# Mutating a nanobody against an ASCH domain protein

The target was an ASCH domain-containing protein from Alphaproteobacteria, possibly a single domain of it. The site lay mainly on beta strands and their adjoining loops, with some helical residues contributing.

Target sequence: MVSCNFKKRFAEPILAGTKAQTIRANRKRHARPGELTHLFTGMRTKYCRRLGVSVCIEATPIRMDLRQGVVFCNDGWIRSQEDLDAFAVRDGFGCWDELVAFWAAEHPGIDEFDGMLIRWQPLVAADPLAIAGAAA

Starting nanobody (VHH): EVQLLESGGGLVQPGGSLRLSCAASGRTSFIPLMAWFRQAPGKERELVSEIKNFGKTKYADSVKGRFTISRDNSKNTLYLQMNSLKPEDTAVYYCNAVTFVNREEIDYWGQGTLVTVSS

Predicted complex (target, then binder):
């Protein structure tokens, strides 16, 4: 059983099922496929909110080159604007540029981020066509 | 700015085995994809196998089950284990690496190593 804490801004996309992945720095312990993942905001505060529980379906290495606009993932890399925007939406952003701005604020001076992509089964099963509207 | 040096080629009988190596040097901190290509006399260069930095592989149909690609990211070295070799595997084998430089996808090539499968 693994707990994941999120910034408040991600609560609604996670609950809606439009965000079902996160990118974390490499660490000693992360979710493995088949494990239950508990999703929270405000952990270790009196404002702690449990968003839900879901099964991890993927935990794979990822590298984001934020300077060049390339995401290296298990199946290759993503560099077209369309694919980068779709990736950012799955991570709870409106577009790739929003993700980059967020990353720059959270990780000053980091142009190449190495980590783990962790995906869970969405809390709400979403129609693929409906996902684009919900991420806004 | 990436240099590739192949080794391990030679003469082998049908059914034999060889292991090719490719050492990458230069700006090698992250190489997203490495591959083996081959070119037989009178034929076009063809992909034999490729491996991505996180371990995903792809094989030409003609070599599936006989050849195994691997890489050691700590040494920036690519390998090709070739088993059950056939005369049609005779070719110059080239190492390839794909990187990104100044937002551009760039291919680098070695000079090749000859593999001859003959009785």
């Amino acid at each position: 059983m693994v707990s994941c804490n999120f910034k408040k801004r991600f609560a609604e996309p996670i609950l809606a099922g439009t965000k079902a992945q996160t990118i974390r720095a490499n660490r000693k312990r992360h979710a493995r496929p088949g494990e239950l993942t508990h999703l929270f905001t405000g952990m270790r505060t009196k404002y702690c909110r449990r968003l839900g529980v879901s099964v991890c379906i993927e935990a794979t290495p990822i590298r984001m080159d934020l300077r060049q606009g390339v995401v290296f993932c298990n199946d290759g890399w993503i560099r077209s604007q369309e694919d980068l925007d779709a990736f950012a939406v799955r991570d709870g952003f409106g577009c790739w540029d929003e993700l980059v701005a967020f990353w720059a604020a959270e990780h000053p001076g980091i142009d190449e981020f190495d980590g783990m992509l962790i995906r869970w089964q969405p809390l709400v099963a979403a129609d693929p066509l409906a996902i684009a509207g919900a991420a806004a | 700015e990436v240099q590739l040096l192949e080794s391990g080629g030679g003469l082998v009988q049908p059914g034999g085995s060889l292991r090719l190596s490719c050492a990458a040097s230069g700006r090698t901190s992250f190489i997203p994809l490495m591959a083996w290509f081959r070119q037989a006399p009178g034929k076009e260069r063809e992909l034999v196998s490729e491996i991505k930095n996180f371990g995903k592989t792809k094989y030409a149909d003609s070599v599936k089950g006989r050849f195994t690609i691997s890489r050691d990211n700590s040494k920036n070295t690519l390998y090709l284990q070739m088993n059950s070799l056939k005369p049609e595997d005779t070719a110059v084998y080239y190492c390839n690496a794909v990187t990104f430089v100044n937002r551009e996808e760039i291919d680098y090539w070695g000079q090749g190593t000859l593999v001859t499968v003959s009785s």

The target's strands presented P61, I62, R63, V70, F72, C73, G76 and W77, and its loops Q68, N74, D75 and R79. Numbering is sequential along each chain and follows no antibody scheme. All structures and binding changes came from a model's prediction of each variant's interface; none was measured.

Each step mutated the best design so far, called the current lead. Mutated residues are always the nanobody's.

## Step 1: F100->I

F100, in CDR3, rested against the target's V70, F72, W77 and R79. The F100->I variant was predicted to perform better than the starting design and became the current lead.

Isoleucine gave up R79 but kept the hydrophobic contacts, and its backbone hydrogen-bonded to target Q68. The nanobody's E105 also gained a hydrogen bond to W77. The smaller, branched side chain probably let the loop settle more favorably.

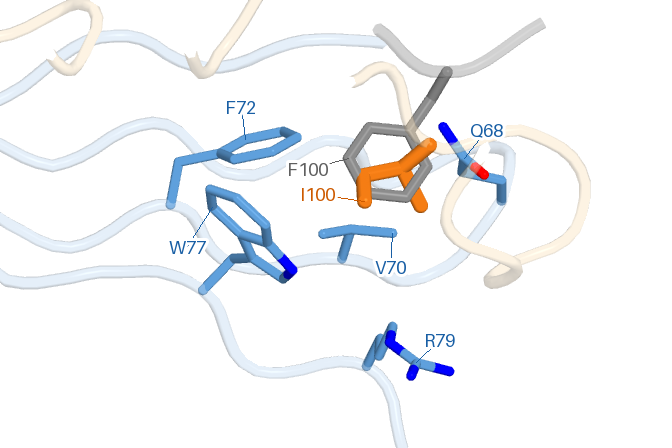
F100->I near Q68, V70, F72, W77 and R79, with the old side chain gray, the new one orange and target residues blue. Each close-up shows one of several predicted models, with close polar atoms joined by dashes; the description keeps to bonds found in a majority of the models.

## Step 2: F54->R

F54, in CDR2, lay against the target's P61, I62, F72 and C73. Carrying F54->R, the nanobody was predicted to be a far weaker binder than the current lead.

The model could not place it with confidence. A flexible, charged side chain probably suited this nonpolar patch poorly.

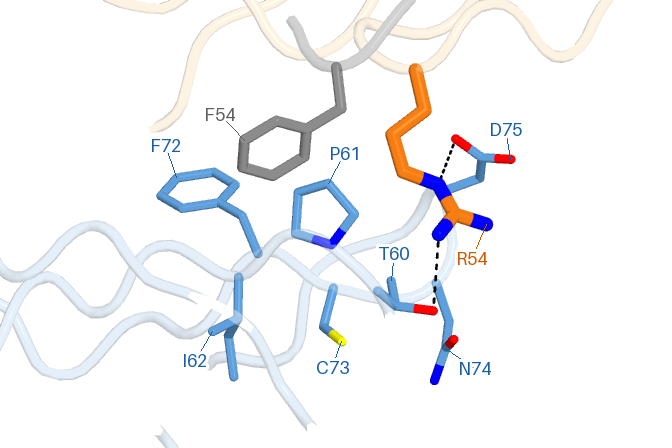
F54->R beside target P61, I62, F72 and C73.

## Step 3: E105->F

E105, in CDR3, touched the target's W77 and R79, with a hydrogen bond to the first and a salt bridge to the second. With E105->F, modelled engagement of the target waned sharply.

Phenylalanine touched both residues but could form neither bond. Nearby contacts shifted, with the nanobody's V98 leaving W77 and I100 losing its bond to Q68. Bulk apparently could not replace the carboxylate's polar pairing.

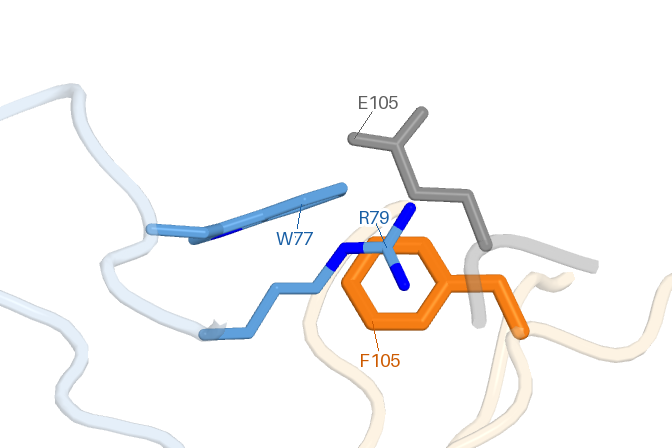
E105->F beside target W77 and R79.

## Step 4: R103->G

R103, in CDR3, hydrogen-bonded through its backbone to the target's Q68 and R79. Its side chain lay along R79 and bonded to Q81 and the backbone of Q68 and G69. The R103->G variant performed far worse than the current lead in the prediction.

Glycine kept only the bonds made by its own backbone, and the nanobody's I100 lost touch with V70. The arginine side chain thus seemed to anchor the surrounding loop.

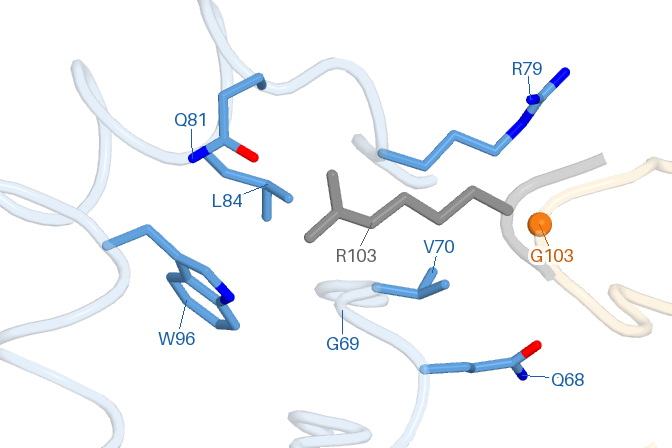
R103->G among target Q68, G69, R79 and Q81.

## Step 5: F54->H

This mutation put histidine in place of the ring covering the target's P61, I62, F72 and C73. The resulting nanobody was expected to bind far more weakly than the current lead.

H54 reached only P61, and the nanobody's K52 came away from D75 and G76. A smaller, more polar ring probably seated CDR2 less well.

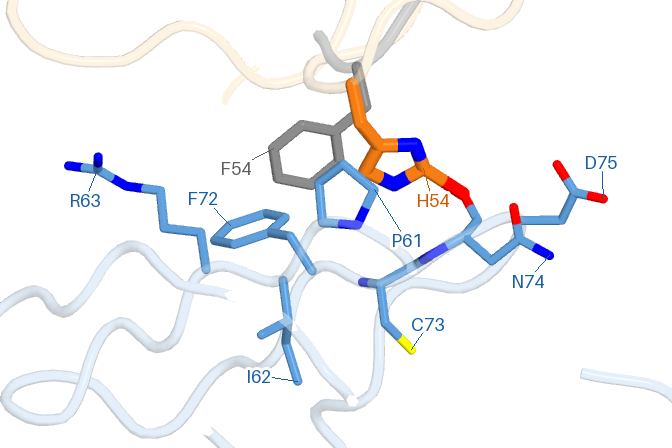
F54->H near target P61, I62, F72 and C73.

## Step 6: V101->A

V101, in CDR3, only grazed the target's Q68. Predicted engagement persisted essentially unchanged with V101->A, and the current lead was kept.

Alanine made the same marginal contact, suggesting that this side chain contributed little.

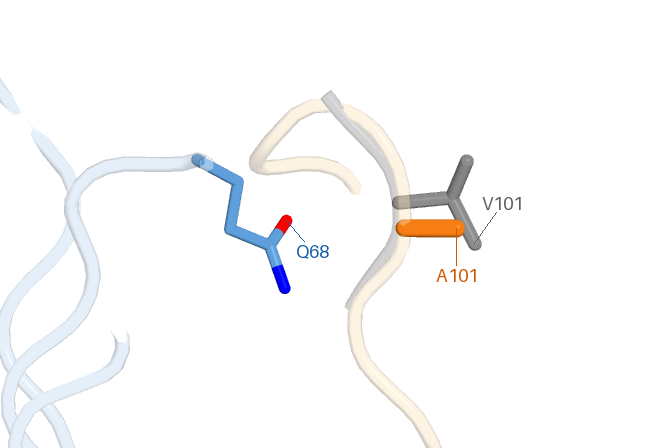
V101->A beside target Q68.

## Step 7: F54->Y and E104->D

F54 covered the target's P61, I62, F72 and C73, while E104 in CDR3 just brushed R79. The double variant was predicted to perform worse than the current lead.

Tyrosine kept P61, I62 and C73 and hydrogen-bonded to the R63 backbone, but lost F72. D104 had no stable contact. Accommodating the hydroxyl may have pulled the ring off F72, though the two mutations' effects could not be separated.

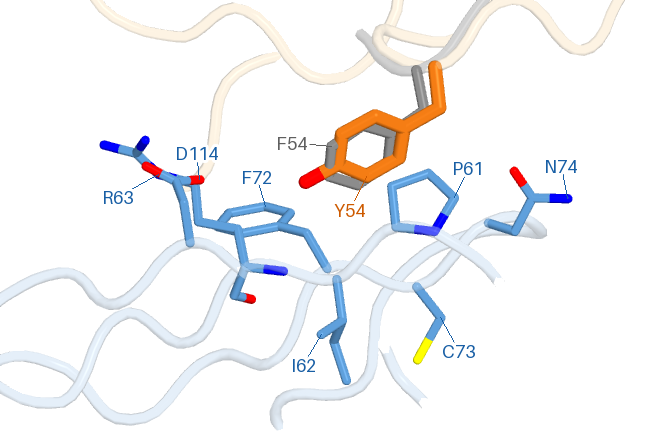
F54->Y near target P61, I62, R63, F72 and C73.

## Step 8: F54->L and R103->H

These mutations replaced both the ring on the target's P61 patch and the arginine bonded to Q68, G69, R79 and Q81. Carrying the pair, the nanobody was predicted to be a far weaker binder than the current lead.

No reliable binding arrangement emerged. Leucine lacks a flat ring and histidine lacks arginine's reach, so either or both could have been responsible.

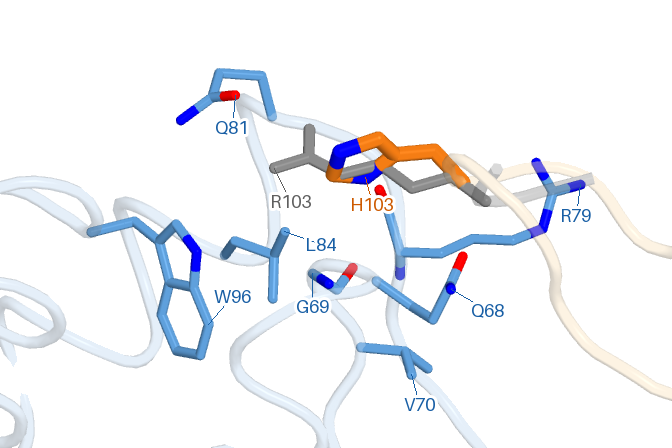
R103->H among target Q68, G69, R79 and Q81.

## Step 9: R103->E

Here the charge was reversed on the side chain that bonded to the target's Q68, G69 and Q81. Computed engagement fell steeply relative to the current lead.

The variant's position on the target was uncertain. Glutamate might seem a good partner for target R79, but it cannot donate the hydrogen bonds that arginine probably gave to backbone carbonyls.

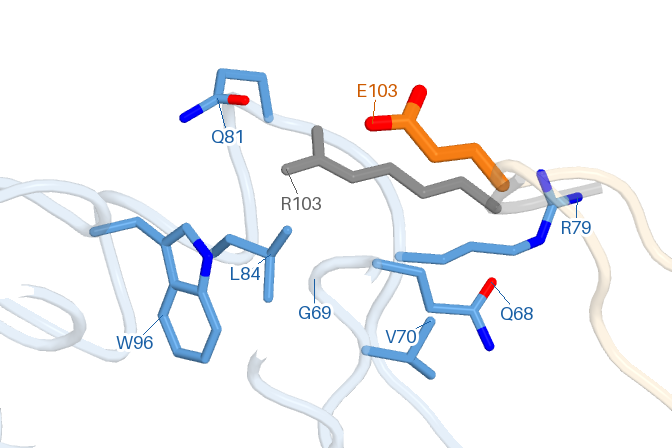
R103->E, laid onto the earlier design's pose, near target Q68, G69, R79 and Q81.

## Step 10: F30->V

F30, in CDR1, leaned on the target's R63 and F72. In the model, the F30->V variant performed worse than the current lead.

Valine lost F72 and scarcely reached R63. It was probably too short to span them, whereas a broad ring can meet both an arginine and another aromatic.

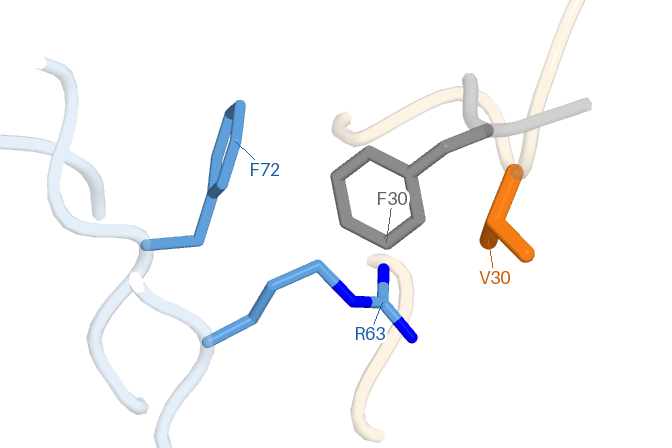
F30->V beside target R63 and F72.

## Step 11: R103->V

Valine replaced the long side chain that ran along the target's R79 and bonded to Q68, G69 and Q81. This nanobody was expected to bind far more weakly than the current lead.

Only a backbone bond to R79 survived at this position, and the nanobody's I100 again lost V70. As with glycine, the missing reach and hydrogen-bond donors were the likely cause.

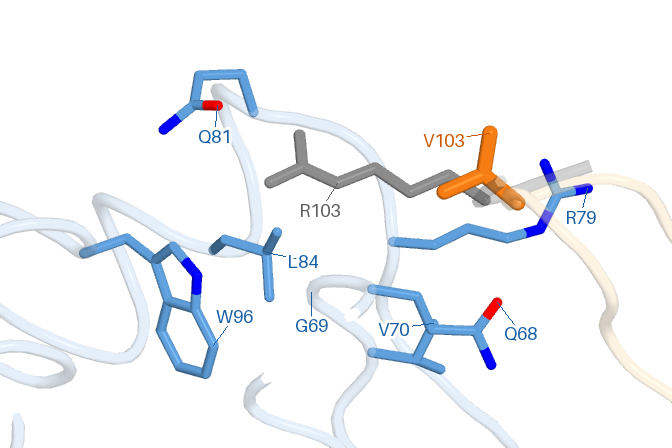
R103->V among target Q68, G69, V70, R79 and Q81.

## Step 12: F30->W

This mutation enlarged the ring resting on the target's R63 and F72. Modelled engagement stayed about the same, and the current lead stood.

Tryptophan kept both contacts. Together with the valine result, this suggested that a large aromatic side chain suited the position, with no benefit from further size.

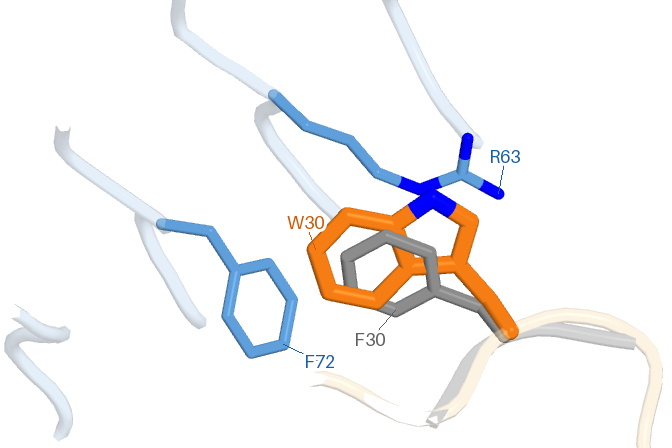
F30->W beside target R63 and F72.

## Step 13: K56->P and E104->Q

K56, in CDR2, touched the target's D75 and formed a salt bridge with it, while E104 lay at the fringe of R79. The double variant was predicted to outperform the current lead and replaced it.

The salt bridge disappeared, but P56 and the nanobody's F54 both came to rest on target N74. Q104 remained marginal. Proline may have steadied CDR2 in a closer fit, although neither mutation was tested alone.

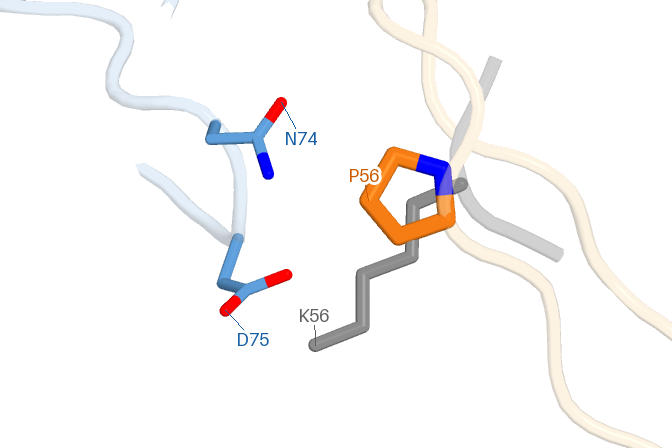
K56->P beside target N74 and D75.

## Step 14: K52->F

K52, in CDR2, lay against the target's D75 and G76 and hydrogen-bonded to the D75 backbone. Carrying K52->F, the nanobody was predicted to be a stronger binder, and it became the current lead.

Phenylalanine lost the hydrogen bond but kept both contacts and extended to W77, while the nanobody's E105 gained packing against R79. Glycine leaves the strand's backbone exposed, and a flat ring probably covered it and the adjacent tryptophan better than lysine had.

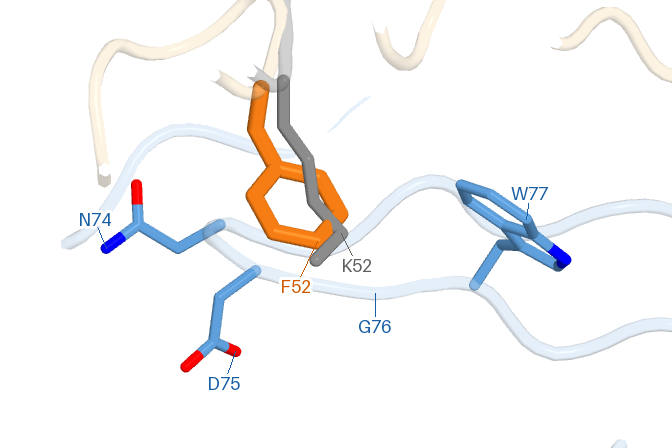
K52->F beside target D75, G76 and W77.

## Step 15: R103->F

An aromatic ring replaced the arginine that lay along the target's R79 and bonded to Q68, G69 and Q81. Predicted engagement dropped far below that of the current lead.

The model found no dependable placement. Phenylalanine offers bulk but no side-chain hydrogen bonds, which this polar spot apparently needed.

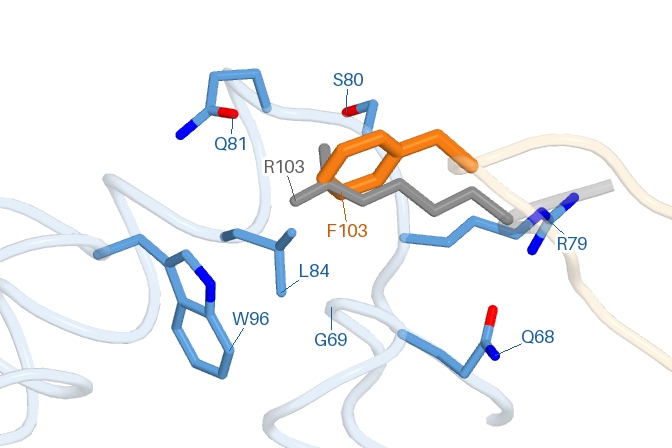
R103->F among target Q68, G69, R79 and Q81.

## Step 16: L33->P

L33, in CDR1, sat against the target's W77. The L33->P variant was predicted to perform far worse than the current lead.

Its binding orientation was unresolved. Proline may have removed the W77 contact or, lacking a backbone NH, distorted the end of CDR1.

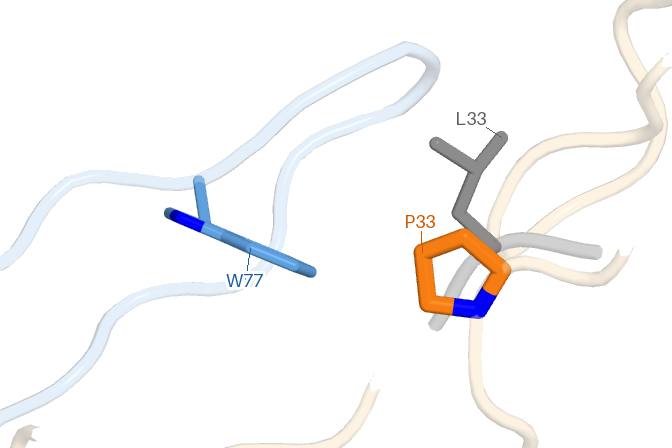
L33->P beside target W77.

## Step 17: F30->V and R103->K

F30 spanned the target's R63 and F72, and R103 bonded to Q68, G69, R79 and Q81. With both mutations, the nanobody was expected to bind far more weakly than the current lead.

No trustworthy complex was obtained. F30->V alone had cost less on an earlier lead, hinting that lysine's amine could not replace the branched guanidinium group, but R103->K was never isolated.

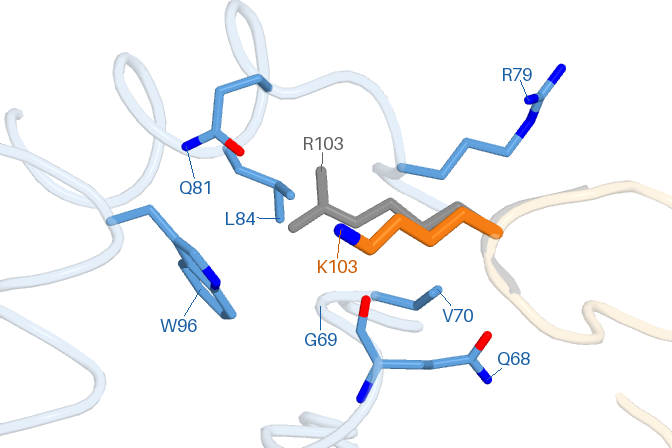
R103->K, laid onto the earlier design's pose, near target Q68, G69, R79 and Q81.

## Step 18: F54->M and E105->F

F54 now touched the target's P61, I62, F72, C73 and N74, while E105 paired with W77 and R79. With both replaced, computed engagement waned drastically.

The model gave no convincing arrangement. E105->F had already been very costly alone and could account for this, leaving methionine's effect unknown.

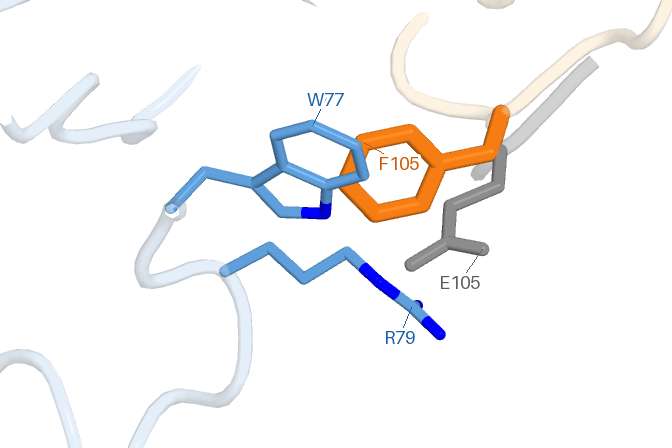
E105->F, laid onto the earlier design's pose, beside target W77 and R79.

## The resulting design

The best design was the lead from step 14, carrying K52->F, K56->P, F100->I and E104->Q. It was predicted to bind far better than the start, with a confidently modelled interface.

Final sequence: EVQLLESGGGLVQPGGSLRLSCAASGRTSFIPLMAWFRQAPGKERELVSEIFNFGPTKYADSVKGRFTISRDNSKNTLYLQMNSLKPEDTAVYYCNAVTIVNRQEIDYWGQGTLVTVSS

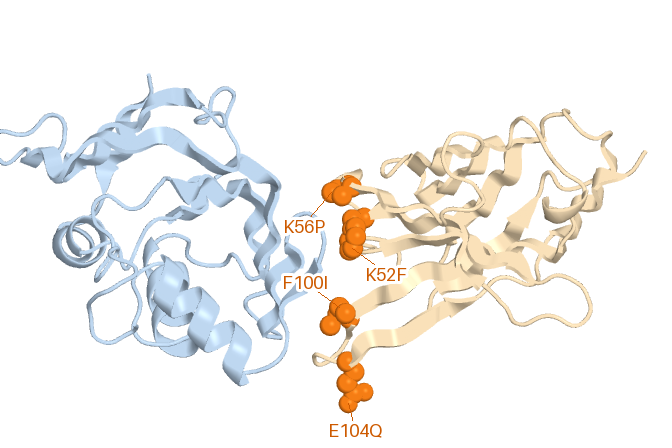
The whole final complex, with the target pale blue, the nanobody pale orange and side chains that differ from the start as orange spheres.

## What this target wants from a binder

The predictions favored hydrophobic cover over the target's strands, especially F72 and W77, which the nanobody's P32, L33, V98 and I100 helped supply. They favored phenylalanine at nanobody position 54 for the P61 patch, phenylalanine or tryptophan at 30 for R63 and F72, and phenylalanine at 52 for G76 and W77. Isoleucine was preferred to phenylalanine at 100.

Beside this surface, they favored specific polar partners: arginine at 103 for the target's Q68, G69 and Q81, and glutamate at 105 for W77 and R79. The salt bridge to D75 appeared dispensable, with P56 and Q104 supported only as a pair. Positions 101 and 104 had little contact and looked the freest to vary.

The predictions argued against replacing R103, putting charged or polar side chains at 54, shrinking F30 to valine, exchanging E105 for a hydrophobic ring, or introducing proline at 33.